User: The target is an ASCH domain-containing protein from Clostridium, and the binder is an antibody Fv. How does the starting design sit on it?

Target: MEHYMTLFEKPFNLIKSREKIIEVRLNDKKRQLIRIGDLITFYKFPEKEEILTVKVLDKYVFEDFEQLYSNFDFSLFGCEEYTMKRMIDETYAIYTSEQEKVYGALGIKICLI

Starting design: VH: QVQLKESGPGLVAPSQSLSITCTVSGFSLSSSFVHWVRQPPGKGLEWLGIIPPNGVADYDSALMSRLSISKDNSKSQVFLKMNSLQSTDTAMYYCASEGRSLGIIFAYWGQGTLVTVSA VL: DVLMTQTPLSLPVSLGDQASISCRSSQILQYYFSEPYVEWYLQKPGQSPKLLIYKVSNRHSGVPDRFSGSGSGTDFTLKISGVEAEDLGVYYCFQASLDDYTFGGGTQLEIK

Reply: The heavy chain (HC) covers target Y4 and Y43 and forms salt bridges with target K30 and K48. The light chain (LC) lies against target L7, F8, F45 and P46, while LC D99 pairs with target R25 and R31. Numbering is sequential along each chain. All structures and effects on binding described here are computed predictions, not laboratory measurements.

User: What does HC P53Y do?

Reply: This CDR-H2 proline rests against target Y43. With tyrosine, predicted binding is essentially unchanged. The larger ring meets the same residue and apparently adds little, so the starting design remains the current lead.

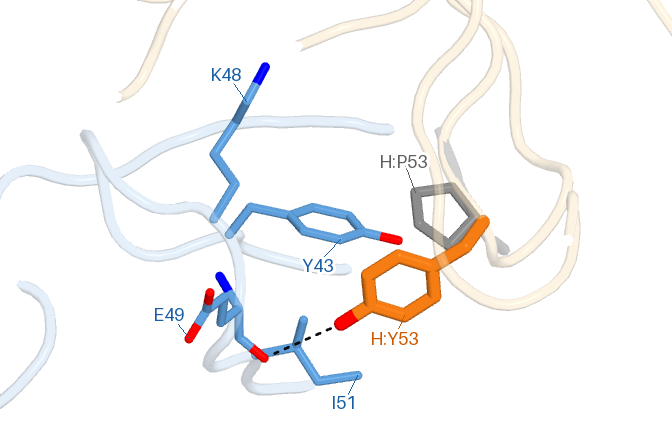
HC P53Y near target Y43, K48, E49 and I51, with the old side chain gray, the new one orange and target residues blue. Dashes in these pictures mark polar contacts in a single prediction; a bond that most other predictions lack is treated as absent in the text.

User: What about HC P52Q and N54G with LC Y37S and L98I?

Reply: HC P52 touches target Y4 and Y43, and HC N54 hydrogen-bonds to target T41 and Y43. LC Y37 covers target F45 and P46, and LC L98 meets target L7 and F8. The combination is predicted to impair binding and is dropped. HC Q52 and LC I98 gain contacts, but HC G54 loses both hydrogen bonds and LC S37 loses target P46. Those losses may outweigh the gains.

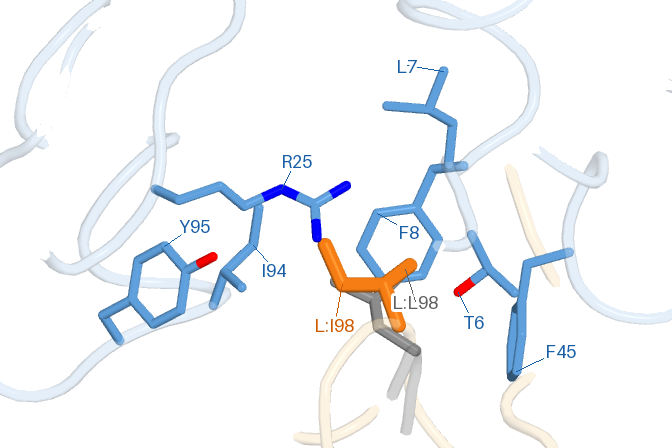
LC L98I among target T6, L7, F8, F45 and I94.

User: And HC N54Y alone?

Reply: The asparagine bonds to target T41 and Y43. Predicted binding is greatly reduced, and the variant has no reliable placement on the target. A bulky ring probably cannot reproduce the small amide's fit against this strand.

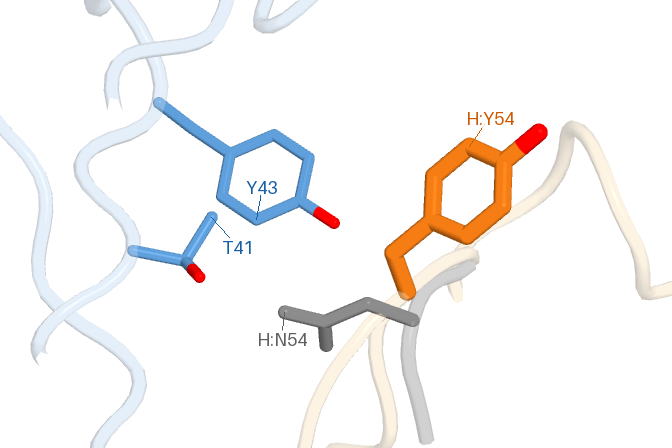
HC N54Y overlaid on the earlier pose, beside target T41 and Y43.

User: How does HC D58I fare?

Reply: The aspartate touches target Y4 and forms a salt bridge with target K30. The predicted effect is strongly negative. No dependable pose emerges, but removing the lysine's charge partner is a plausible cause.

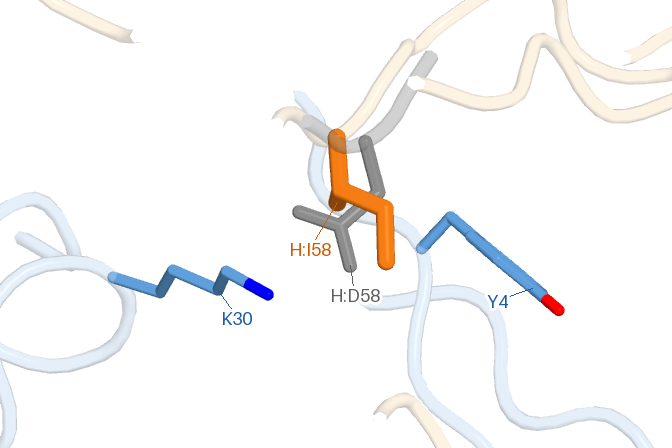
HC D58I beside target Y4 and K30.

User: What happens with LC F33L and Y101K?

Reply: LC F33 has no steady target contact, while LC Y101 hydrogen-bonds to target K48. Predicted affinity is higher, and this variant becomes the current lead. LC L33 only grazes target E9, LC K101 grazes target Y4, and LC D99 loses its bonds to target T6. These contacts do not explain the gain.

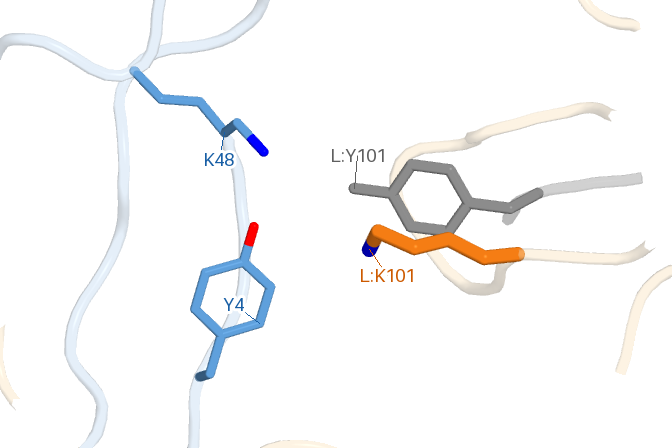
LC Y101K near target Y4 and K48.

User: What about HC P53M with LC Q27L, I28L and S34R?

Reply: In the current lead, HC P53 meets target Y43, LC Q27 bonds to target Q99, LC I28 pairs backbones with target I94, and LC S34 brushes target P46. Predicted binding stays about level, so none is kept. Both hydrogen bonds disappear, while LC L27 lies against target I94 and Y95, a nonpolar contact that may compensate.

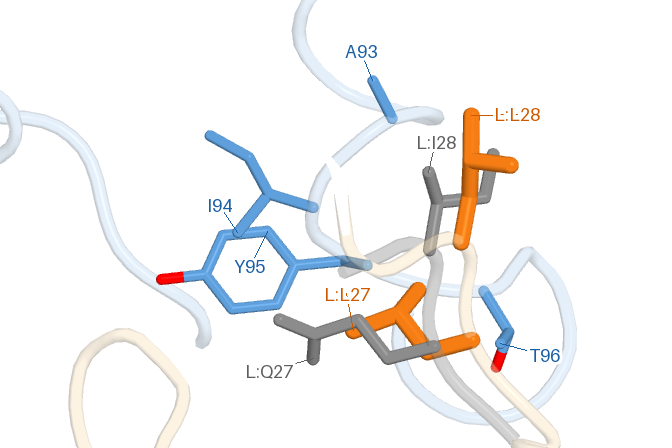
LC Q27L and I28L near target A93, I94, Y95 and T96, with the old binder overlaid on the new pose.

User: And HC P52A and G103L with LC Y32F and L98I?

Reply: HC P52 touches target Y4 and Y43, and LC L98 touches target T6, L7, F8 and F45. The other two have no steady contact. Predicted binding is greatly improved, and all four enter the current lead. HC A52 keeps its neighbours, HC L103 reaches target E47, and LC I98 gains a backbone hydrogen bond to target R25, while LC F32 stays unengaged. A closer fit may be responsible, though no single mutation can be credited.

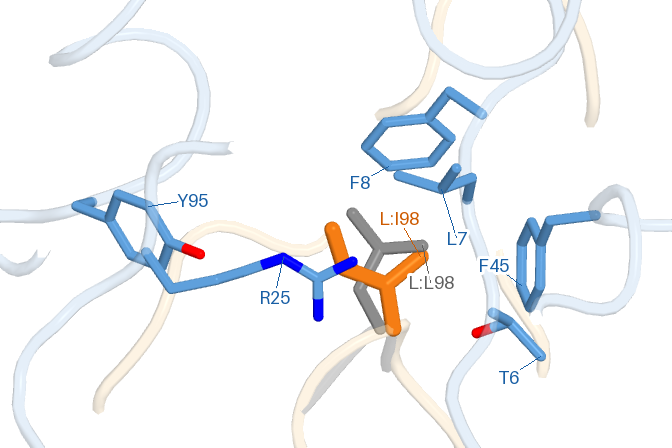
LC L98I among target T6, F8, R25 and F45.

User: What does HC D58N do?

Reply: The aspartate still lies against target Y4 and pairs with target K30. Predicted affinity is far lower, and the pose is uncertain. Asparagine is similar in size but neutral, which suggests that the negative charge matters here.

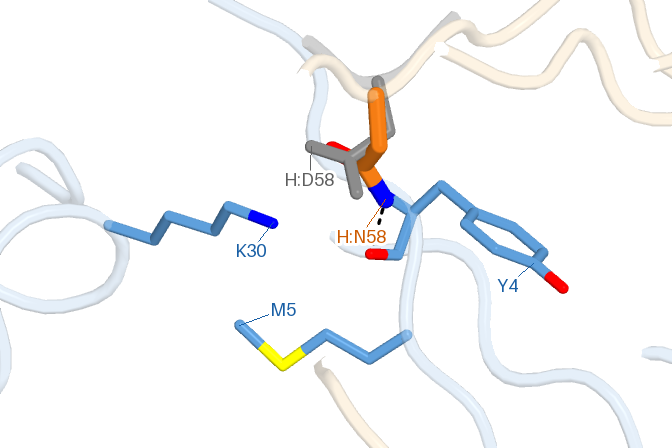
HC D58N near target Y4, M5 and K30.

User: How about LC A96L?

Reply: This CDR-L3 alanine just brushes target F45. The mutation is predicted to impair binding. Leucine makes fuller contact with that ring, so contacts alone do not explain the result; its bulk may strain the loop.

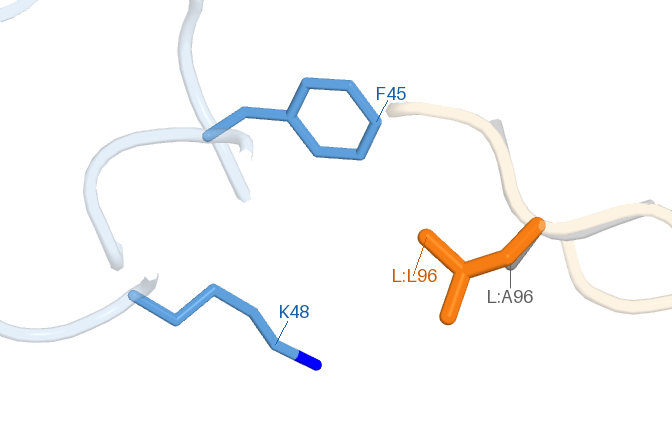
LC A96L beside target F45 and K48.

User: And HC F33Y?

Reply: This CDR-H1 phenylalanine sits among target Y4, Y43 and K48. Predicted binding is sharply reduced, with no trustworthy pose. The added hydroxyl may lack room or a hydrogen-bond partner there.

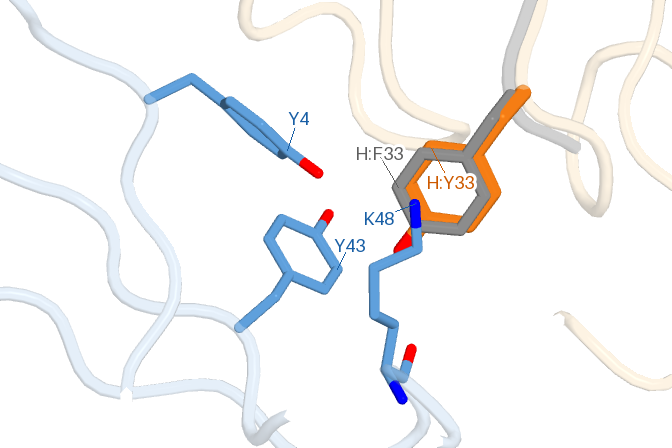
HC F33Y overlaid on the earlier pose, among target Y4, Y43 and K48.

User: What about LC K101Y, which restores the starting residue?

Reply: The lysine scarcely reaches target Y4. The predicted effect is positive, and tyrosine joins the current lead. It rests on target Y4 and hydrogen-bonds to it, probably fitting better than a flexible, charged chain. This hints that the earlier paired gain comes from LC F33L, although that mutation is never tested alone.

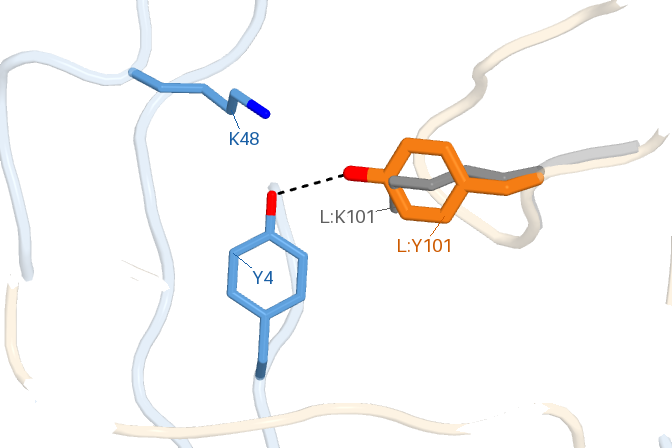
LC K101Y near target Y4 and K48.

User: What happens with LC D100S?

Reply: This aspartate gives target K30 a second salt bridge. Predicted affinity is lower with serine, so the current lead stands. Serine makes no lasting contact, and the lost charge pair is the likely cost.

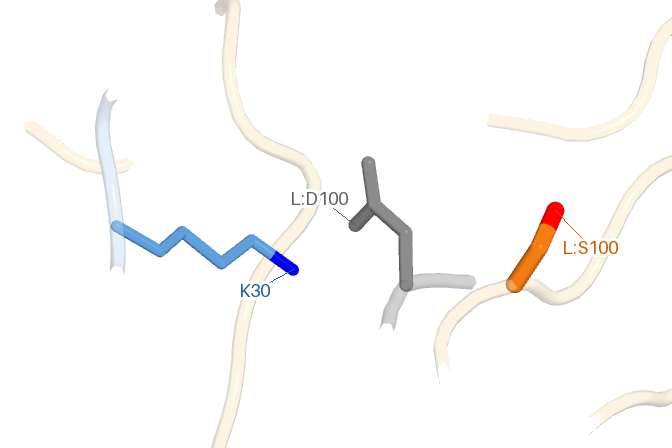
LC D100S beside target K30.

User: How does LC V56A fare?

Reply: This CDR-L2 valine has no steady target contact. The mutation is predicted to improve binding and is carried forward. Alanine makes no contact either. Elsewhere, HC L103 gains target P46, LC Y37 loses a hydrogen bond to that proline's backbone, and LC Y31 trades target F45 for I94. The benefit seems indirect, and its cause is unclear.

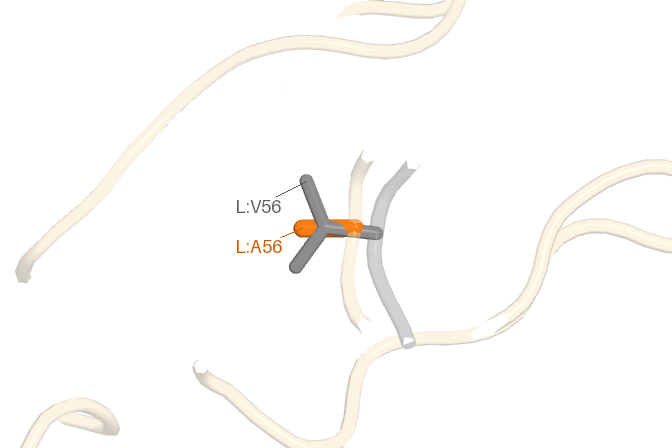
LC V56A, with no target residue close enough to draw.

User: And LC D99W?

Reply: The aspartate forms salt bridges with target R25 and R31 and hydrogen-bonds to target Y95. Predicted binding is reduced. Tryptophan still bonds to target Y95 and adds contact with target F8 and I94, but that apparently cannot replace the salt bridges.

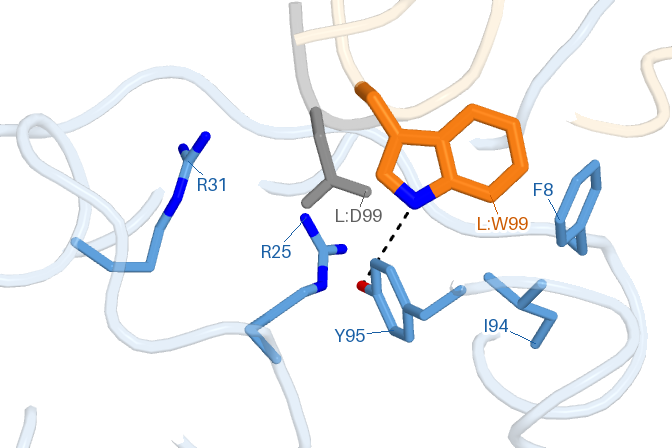
LC D99W among target F8, R25, R31, I94 and Y95.

User: What about HC F33G, I50Q and D58V with LC D99Q?

Reply: All three HC residues touch target Y4. HC F33 also meets target Y43 and K48, HC D58 pairs with target K30, and LC D99 pairs with target R25 and R31. The predicted effect is strongly negative, and no reliable complex emerges. Losing nonpolar packing and charge pairs together is the likely cause, but their shares cannot be separated.

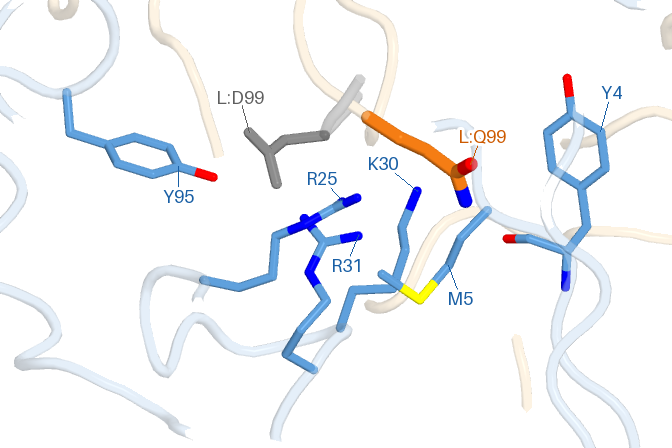
LC D99Q overlaid on the earlier pose, near target R25, R31 and Y95.

User: Which design is best overall?

Reply: It is the one carrying HC P52A and G103L with LC Y32F, F33L, V56A and L98I. Its predicted binding is greatly improved over the start, and its interface is modelled with confidence.

Final design: VH: QVQLKESGPGLVAPSQSLSITCTVSGFSLSSSFVHWVRQPPGKGLEWLGIIAPNGVADYDSALMSRLSISKDNSKSQVFLKMNSLQSTDTAMYYCASEGRSLLIIFAYWGQGTLVTVSA VL: DVLMTQTPLSLPVSLGDQASISCRSSQILQYFLSEPYVEWYLQKPGQSPKLLIYKASNRHSGVPDRFSGSGSGTDFTLKISGVEAEDLGVYYCFQASIDDYTFGGGTQLEIK

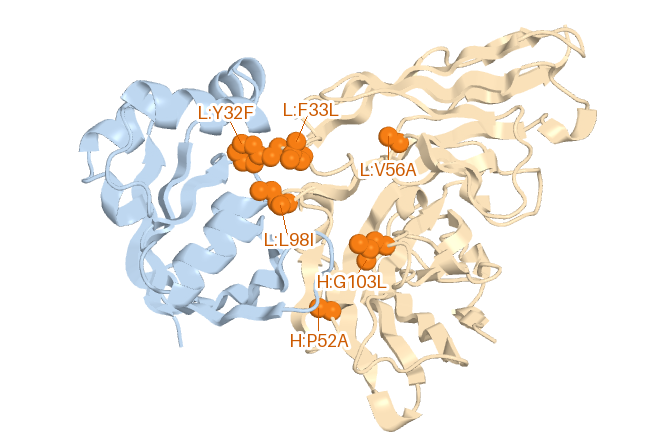
The whole final complex, with the target pale blue, the binder pale orange and side chains that differ from the start as orange spheres.

User: What does this target want from a binder?

Reply: The predictions favor acidic side chains facing its basic residues: HC D58 and LC D100 at target K30, and LC D99 at target R25 and R31. Around target Y4 and Y43, they favor phenylalanine at HC 33, tyrosine at LC 101 and a compact, hydrogen-bonding asparagine at HC 54. Nonpolar HC A52, HC L103 and LC I98 also line the favored interface, though their support comes only as a group. Away from the contacts, alanine is preferred to valine at LC 56.

The predictions argue against neutralizing those aspartates, even with a similarly sized residue, and against enlarging HC F33, HC N54 or LC A96. More contact alone does not ensure higher predicted affinity.